# Substitutions in a minibinder against an Acinetobacter DUF305 protein

The target was a DUF305 domain-containing protein from Acinetobacter.

Target sequence: MSEQQSATTSNSNDSSEFYSLSTRAYMELTSRMHADMQINYTGNADIDFMRGMIPHHQVVVDMAKVALKYGYDPEVRMLAKNMILAQDIDIKVINAWLKRHFL

Starting binder sequence: SEEEDVPEEYRDEIELKEASEEDMEEAQRLAQRIKEKAQRIAASEPGSEEDRRLRAEIRALAARLIRILDQLGMDHEILEAYLDDVLA

Structure prediction before any mutation:
């Protein structure tokens, strides 16, 4: 009987338990995003949008930082740098609007 | 006369709010132009004339953006870190 079961070794699937450092970082950020998006809605679509966009922008910044920490492609890295700058400016716009509206 | 019916500091506050909104819109435009030029750097030959020109243009745009952020009382730590990295 040469059809012995060699399936007792499951090395081929165990790699799913060993995520790369960047994958673990992205997964942690996704988990935090759901918690950070919990805001008290006012029923005003403009206020709720502006308040909700701050944590969304922060997650984008954090994801870009992961790409810069672990990634090496020059065009991807430049896009990530550009995204960090863009999100920072947008957060400033949002905060200025909230301040003008006493929020 | 009619101008004295509006307190001077109240009139100044209205003008500052309008200028702040225009400055913030200009900051967004400057940041967009910087990002577009930075992406062209990533696609260009390092050390080429285009590379050097794009870097010089980014420095000029960034100086204007820093001035606007300063006028708005906003920090520019992230912008400065961006510039250190992109222009290195």
């Amino acid at each position: 009987m040469s059809e012995q079961q060699s399936a007792t070794t499951s090395n081929s699937n165990d790699s799913s338990e060993f995520y790369s450092l960047s994958t673990r970082a992205y997964m942690e950020l996704t988990s935090r995003m759901h918690a950070d998006m919990q805001i008290n809605y006012t029923g005003n679509a403009d206020i709720d949008f502006m308040r909700g966009m701050i944590p969304h922008h922060q997650v984008v910044v954090d994801m870009a930082k992961v790409a810069l920490k672990y990634g090496y492609d020059p065009e991807v890295r430049m896009l990530a740098k550009n995204m960090i700058l863009a999100q920072d400016i947008d957060i400033k716009v949002i905060n200025a609007w909230l301040k003008r509206h006493f929020l | 006369s009619e101008e004295e019916d509006v307190p001077e500091e109240y009139r100044d506050e209205i003008e500052l709010k309008e200028a702040s909104e225009e400055d913030m819109e200009e900051a967004q435009r400057l940041a967009q132009r910087i990002k577009e030029k930075a992406q062209r750097i990533a696609a260009s030959e390092p050390g080429s004339e285009e590379d050097r020109r794009l870097r010089a243009e980014i420095r000029a745009l960034a100086a204007r953006l820093i001035r606007i952020l300063d006028q708005l009382g906003m920090d520019h730590e992230i912008l400065e870190a961006y510039l250190d990295d992109v222009l290195a």

All structures and outcomes were computed, not measured, with each effect obtained by comparing predicted complexes.

Round 1. Lys17Gln + Lys35Pro altered helix 1 of the starting binder, the first parent sequence. Lys17 had no steady target contact, while Lys35 lay against target Asn82 and Ala86, with a backbone hydrogen bond to the former. This variant was predicted to bind more strongly and became the parent sequence. In a shifted pose, Pro35 rested on target Asn82, Gln17 grazed target Arg100, and binder Gln28 gained a hydrogen bond to target Asp90. The repositioning may have mattered more than either side chain.

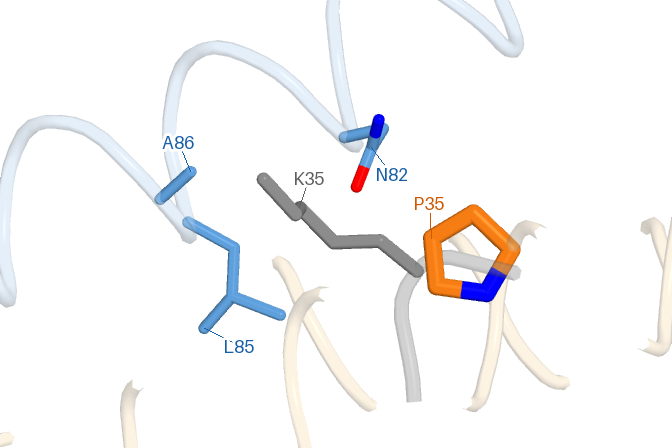
Lys35Pro near target Asn82, Leu85 and Ala86, with the old side chain gray, the new one orange and target residues blue. Here and below, any dashes link polar atoms that lie close in one sampled model; the discussion ignores those that don't recur across predictions.

Round 2. Leu65Asn + Leu69Ile changed helix 2, where Leu65 brushed target Leu85 and Ile89 and Leu69 packed against the latter. In comparison to the parent sequence, the variant showed a large loss of predicted affinity. It could not be placed reliably on the target. A polar asparagine probably suited this hydrophobic patch poorly, although isoleucine's different branching may also have contributed.

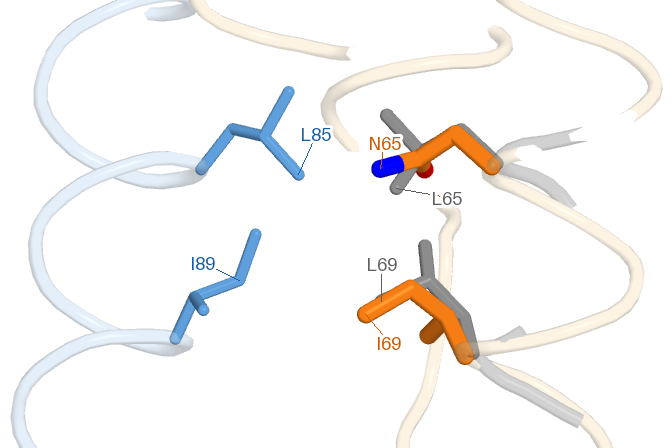
Leu65Asn + Leu69Ile laid onto the parent's pose, beside target Leu85 and Ile89.

Round 3. Ala27Asn + Leu65Trp replaced a helix 1 alanine touching target Ile89 and the helix 2 leucine bordering target Leu85 and Ile89. Introducing the pair brought a decline in predicted binding. Trp65 lay against both target residues, but Asn27 made no steady contact and the binder adopted a different pose, perhaps to accommodate the bulky indole ring.

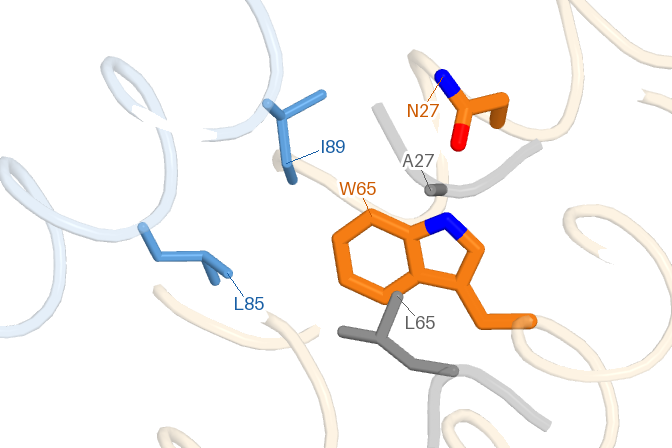
Ala27Asn + Leu65Trp with target Leu85 and Ile89.

Round 4. Met24Glu + Arg33Glu placed two acids in helix 1. Met24 had touched target Lys92, Val93 and Ala96, whereas Arg33 had no steady partner. Judged against the parent sequence, the variant's modelled hold was far firmer, and both substitutions were carried forward. Glu24 still met target Val93 and formed a salt bridge with target Arg100; as the pose shifted, binder Asp75 also paired with target Lys92. Since Glu33 made no steady contact, charge pairing at position 24 was the likelier explanation, though it was not isolated.

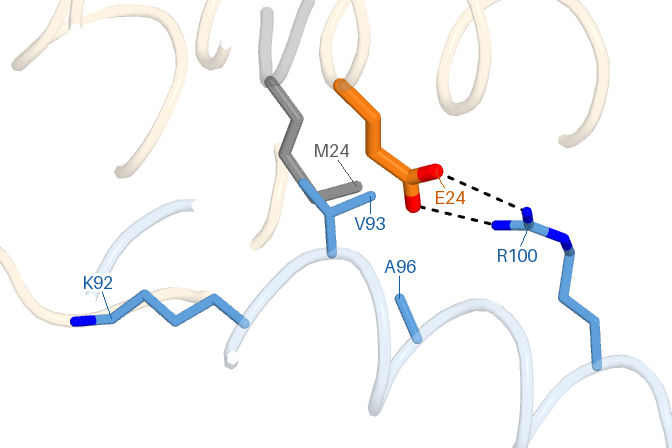
Met24Glu with target Lys92, Val93, Ala96 and Arg100.

Round 5. Glu24Lys + Tyr82Ile reversed the charge facing target Arg100 and replaced a helix 3 tyrosine that touched target Lys81 and Leu85 and hydrogen-bonded to target Asn82. With these introduced, predicted affinity held roughly steady, and the parent sequence was retained. Lys24 lay on target Val93 and Ala96, and Ile82 on target Lys81 and Leu85. Fresh packing by binder Ala27 and Ala31 in a shifted pose may have offset the lost polar bonds.

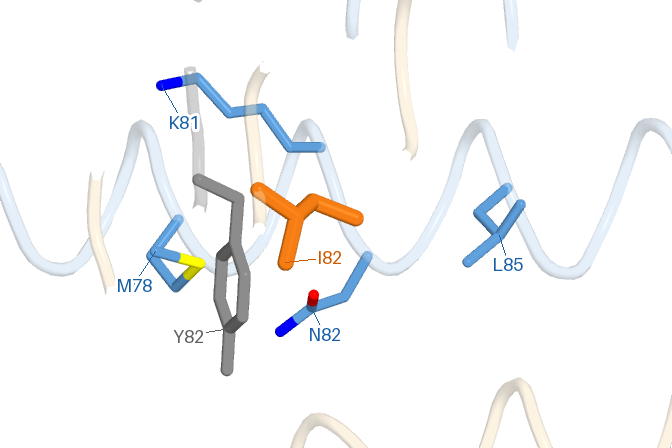
Tyr82Ile with target Met78, Lys81, Asn82 and Leu85, the old binder laid onto the new pose.

Round 6. Pro35Asn + Ala42Phe exchanged the helix 1 proline resting on target Asn82 and Leu85 and an alanine with no steady contact. In short, the prediction was much worse binding. No dependable pose emerged, so contacts could not explain it. Losing proline's rigid ring or adding a bulky aromatic group might have disturbed the fit.

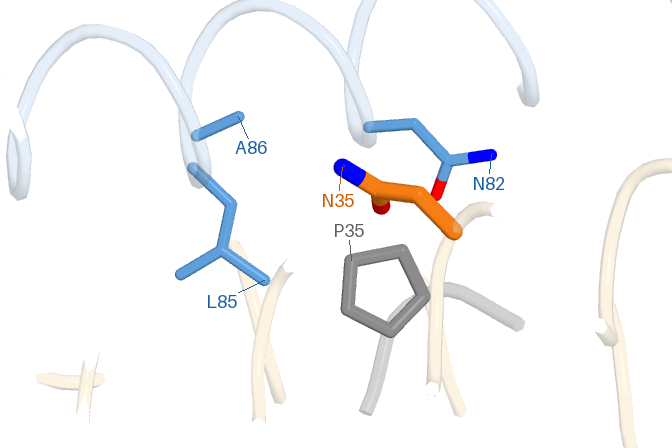
Pro35Asn with target Asn82, Leu85 and Ala86.

Round 7. Glu24Met + Ile78Arg removed the acid paired with target Arg100 and a helix 3 isoleucine lying against target Ile84 and Asp88. On evaluation, this binder was predicted to bind far more weakly than the parent sequence. Met24 touched target Val93 and Ala96 without a salt bridge, while Arg78 reached target Asp88 but came close to target Lys65. Repulsion between these positive charges plausibly compounded the lost attraction, outweighing contacts gained along helix 1.

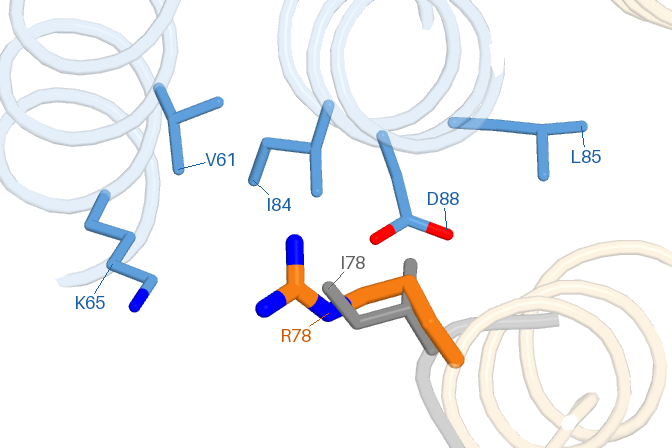
Ile78Arg with target Lys65, Ile84, Leu85 and Asp88.

Round 8. Glu21Arg + Asp85Leu replaced two salt-bridging acids: Glu21 in helix 1, paired with target Arg100, and Asp85 in helix 3, paired with target Lys81. Compared with the parent sequence, the variant showed a loss of computed affinity. Arg21 set a positive charge beside target Arg100, and the new leucine touched target Lys81 without balancing its charge. These basic target residues appeared to prefer acidic partners here.

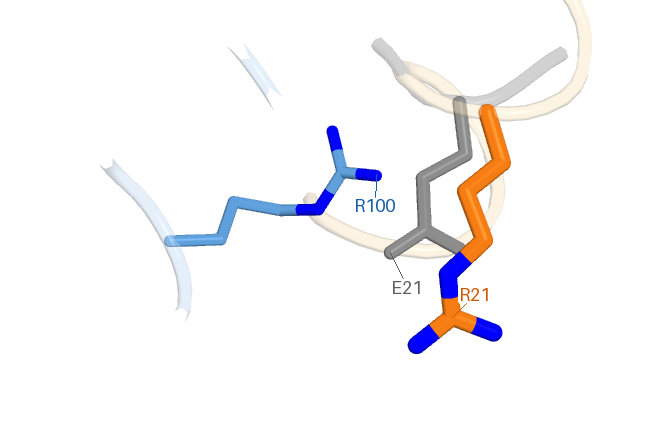
Glu21Arg with target Arg100.

Round 9. Ile78Leu + Leu79Tyr changed neighbors in helix 3, the first touching target Ile84 and Asp88, the second target Leu85. Their introduction produced a steep decline in predicted binding. The complex had no trustworthy pose. Tyrosine may have been too large or polar for a close hydrophobic fit, but the altered shape at position 78 could not be excluded.

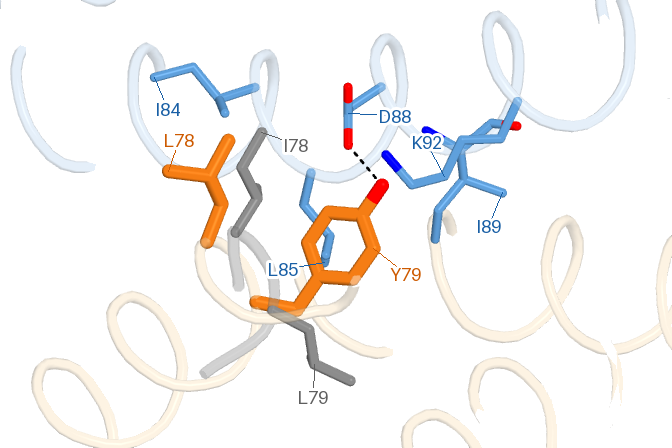
Ile78Leu + Leu79Tyr with target Ile84, Leu85, Asp88, Ile89 and Lys92.

Round 10. Glu24Tyr + Pro35Gln replaced the helix 1 glutamate contacting target Val93 and Arg100 and the proline against target Asn82 and Leu85. Relative to the parent sequence, the modelled hold was far looser. The binder's placement was too uncertain to assign contacts. As in round 6, a severe loss accompanied removal of Pro35, suggesting that it helped seat the binder, although each round included another substitution.

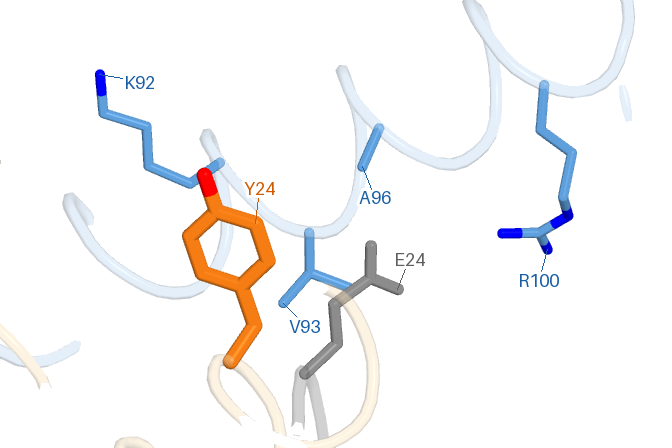
Glu24Tyr with target Lys92, Val93, Ala96 and Arg100.

Round 11. Ala31Gly + Leu79Asn altered a helix 1 contact with target Ile89 and a helix 3 contact with target Leu85. With both in place, predicted affinity fell sharply. No reliable arrangement of the complex was found. Each substitution withdrew nonpolar surface from the target's hydrophobic patch, a plausible cause, and flexible glycine may also have destabilized its helix.

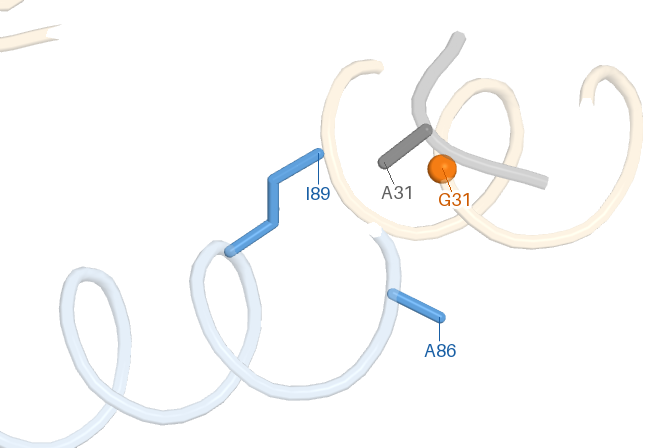
Ala31Gly with target Ala86 and Ile89.

Round 12. Leu54Ala + Met74Phe changed a helix 2 leucine without steady target contact and a loop methionine lying against target Lys92. Put briefly, binding was expected to be about the same, and neither substitution was kept. Phe74 touched target Lys92 and Ala96, while Ala54 remained outside the interface. The loop apparently had room for a ring, with no evident benefit.

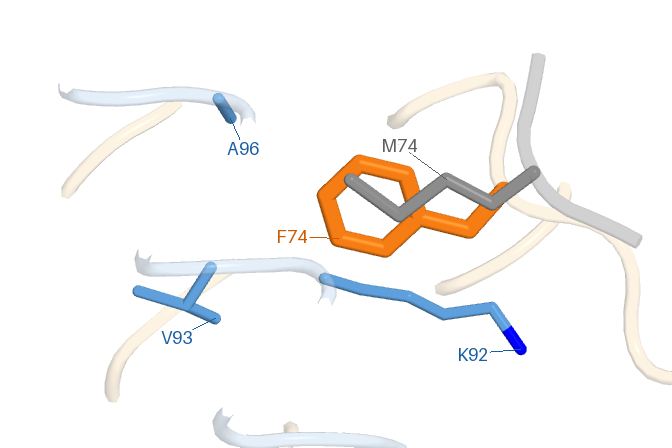
Met74Phe with target Lys92, Val93 and Ala96.

Round 13. Ile34Gln + Ile78Val replaced a helix 1 isoleucine against target Leu85 and the helix 3 isoleucine against target Ile84 and Asp88. When evaluated, this binder was predicted to bind much more weakly than the parent sequence. Gln34 made no steady contact, Val78 touched only target Ile84, and the shifted pose broke the salt bridge from binder Asp75 to target Lys92. Removing a hydrophobic partner of target Leu85 may have unseated the binder.

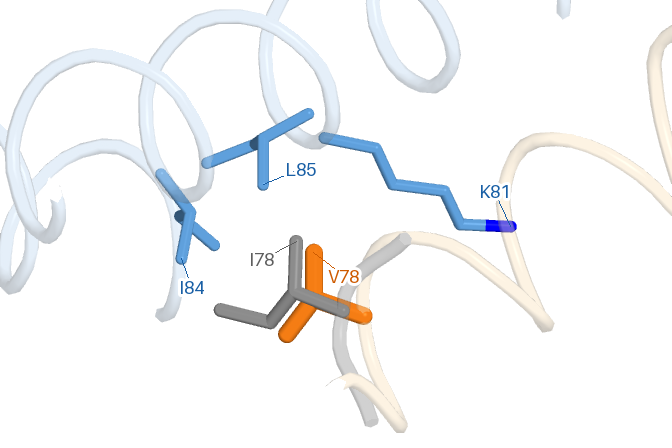
Ile78Val with target Lys81, Ile84 and Leu85, the old binder laid onto the new pose.

Round 14. Ala42Gln + Ile78Val lengthened a helix 1 residue lacking steady contact and again shortened the one against target Ile84 and Asp88. In comparison to the parent sequence, the variant showed a gain in predicted affinity and took its place. Gln42 hydrogen-bonded to the backbone of target Pro74 and lay against target Met78, while Val78 preserved both of isoleucine's contacts. Glutamine's reach probably helped by extending the interface. Because round 13 shared the valine, its loss now pointed toward Ile34Gln.

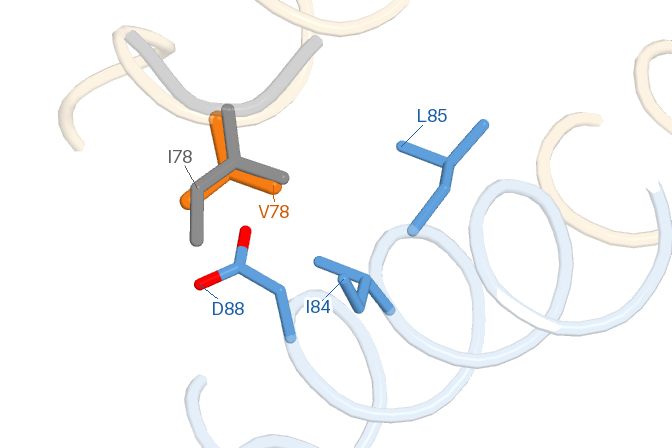
Ile78Val with target Ile84, Leu85 and Asp88.

Round 15. Glu24Ala + Asp75Ser removed the helix 1 acid paired with target Arg100 and the loop acid paired with target Lys92. Introducing them led to a decline in computed binding. Ala24 still touched target Val93, and Ser75 made a backbone hydrogen bond to target Lys92. These neutral contacts apparently could not replace the salt bridges, and binder Gln42 also lost its bond to target Pro74.

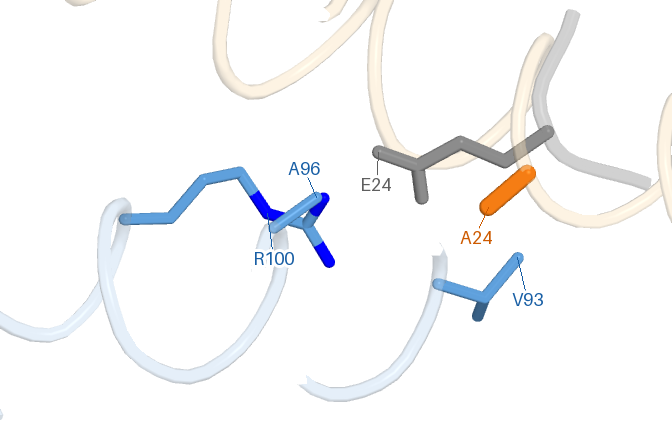
Glu24Ala with target Val93, Ala96 and Arg100.

Round 16. Gln39Glu + Gln42Met changed helix 1, where Gln39 grazed target Met78 and Asn82 and Gln42 engaged target Pro74 and Met78. Judged against the parent sequence, which was retained, the modelled hold was neither clearly firmer nor looser. Glu39 hydrogen-bonded to target Asn82, and Met42 lay across target Pro74, Glu75 and Met78. Together these may have compensated for the lost bond to the target's backbone.

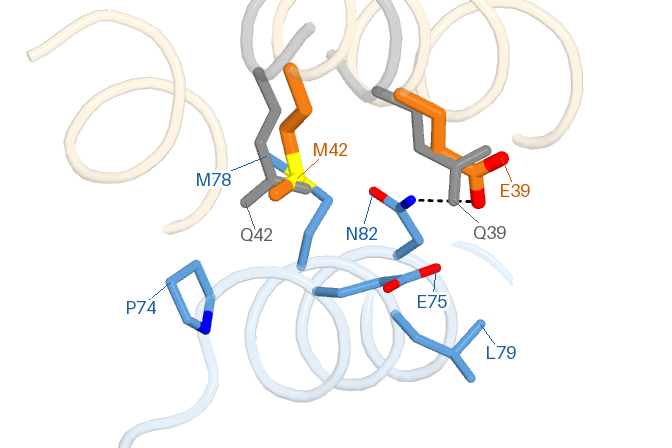
Gln39Glu + Gln42Met with target Pro74, Glu75, Met78 and Asn82.

Round 17. Glu21Gln + Glu24Met neutralized two helix 1 acids near target Arg100, which Glu21 now only skimmed and Glu24 held in a salt bridge. With the pair introduced, predicted affinity fell. Gln21 remained marginal, Met24 touched only target Val93, and binder Gln42 lost its hydrogen bond. The missing salt bridge was a likely cause, consistent with rounds 4 and 15.

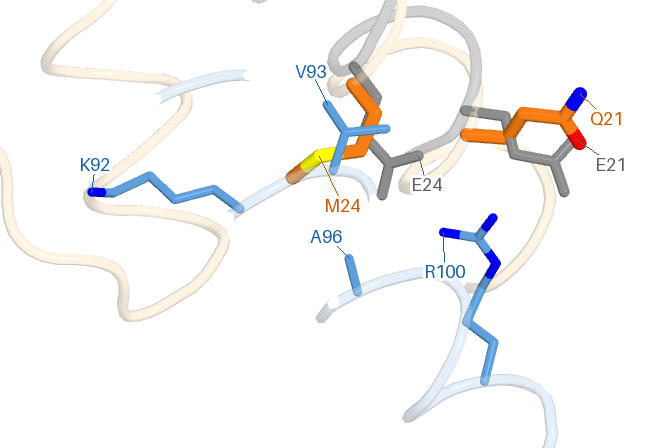
Glu21Gln + Glu24Met with target Lys92, Val93, Ala96 and Arg100.

Round 18. Ala38Ser + Leu69Phe replaced a helix 1 alanine against target Met78 and a helix 2 leucine against target Ile89. The short verdict was worse predicted binding. Both contacts persisted, and Phe69 additionally reached target Lys92, so the contacts did not explain the loss. A hydroxyl beside methionine or crowding by the ring might have been responsible.

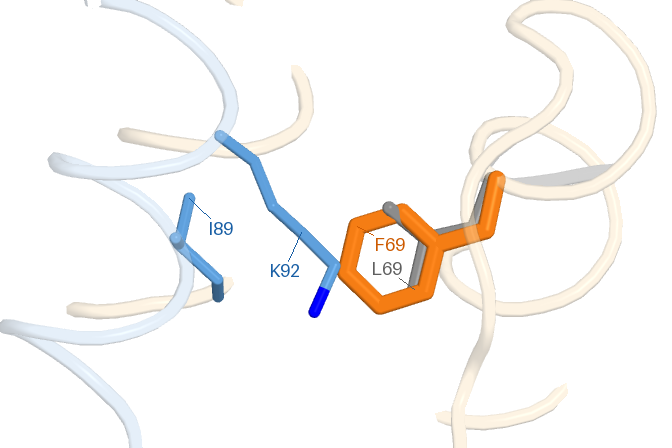
Leu69Phe with target Ile89 and Lys92.

Round 19. Gln32Arg + Asp75Glu changed a helix 1 glutamine grazing target Ala86 and the loop aspartate paired with target Lys92. Once evaluated, this binder was predicted to bind about as strongly as the parent sequence and was not adopted. Arg32 made no steady contact, and Glu75 scarcely reached target Lys92, suggesting that this salt bridge was dispensable, at least with an acid still nearby.

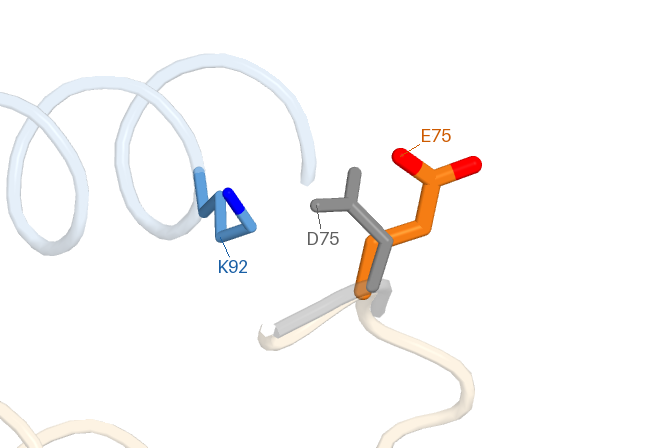
Asp75Glu with target Lys92.

The best design was that of round 14, predicted to bind far better than the start. It carried Lys17Gln + Met24Glu + Arg33Glu + Lys35Pro + Ala42Gln + Ile78Val, and its interface was modelled with confidence.

Final binder sequence: SEEEDVPEEYRDEIELQEASEEDEEEAQRLAQEIPEKAQRIQASEPGSEEDRRLRAEIRALAARLIRILDQLGMDHEVLEAYLDDVLA

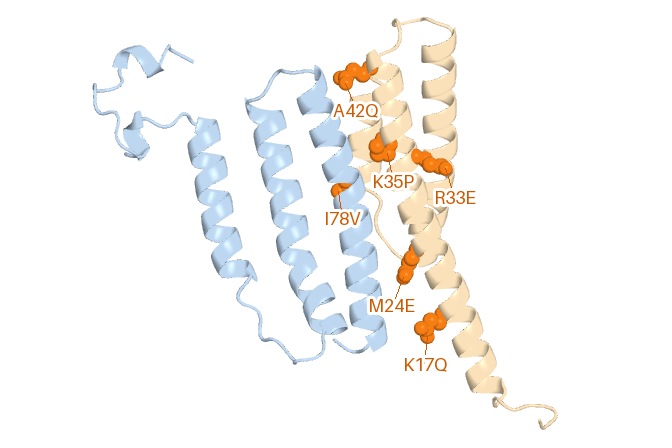
The final complex, with the target pale blue, the binder pale orange and side chains that differ from the start as orange spheres.

The predictions favored a binder that covered target Leu85 and Ile89 with nonpolar side chains of modest size, supplied by binder Ala31, Ile34, Pro35, Leu65, Leu69 and Leu79. Alongside them, binder Val78 suited target Ile84, and binder Ala38 suited target Met78. Polar contacts surrounded this center: binder Glu24, Asp75 and Asp85 faced target Arg100, Lys92 and Lys81, respectively, while binder Gln28 and Tyr82 hydrogen-bonded to target Asp90 and Asn82. Glutamate was the best-supported choice at binder position 24, although lysine was tolerated together with Tyr82Ile in a shifted pose. At binder position 42, a long, flexible glutamine or methionine reached target Pro74 and Met78.

Because substitutions came in pairs, these preferences remained inferences. On the binder, the predictions argued against polar residues at positions 34, 38, 65 and 79, aromatic rings at 65, 69 and 79, arginine at 21 or 78 near the target's positive charges, and replacement of Pro35 by asparagine or glutamine.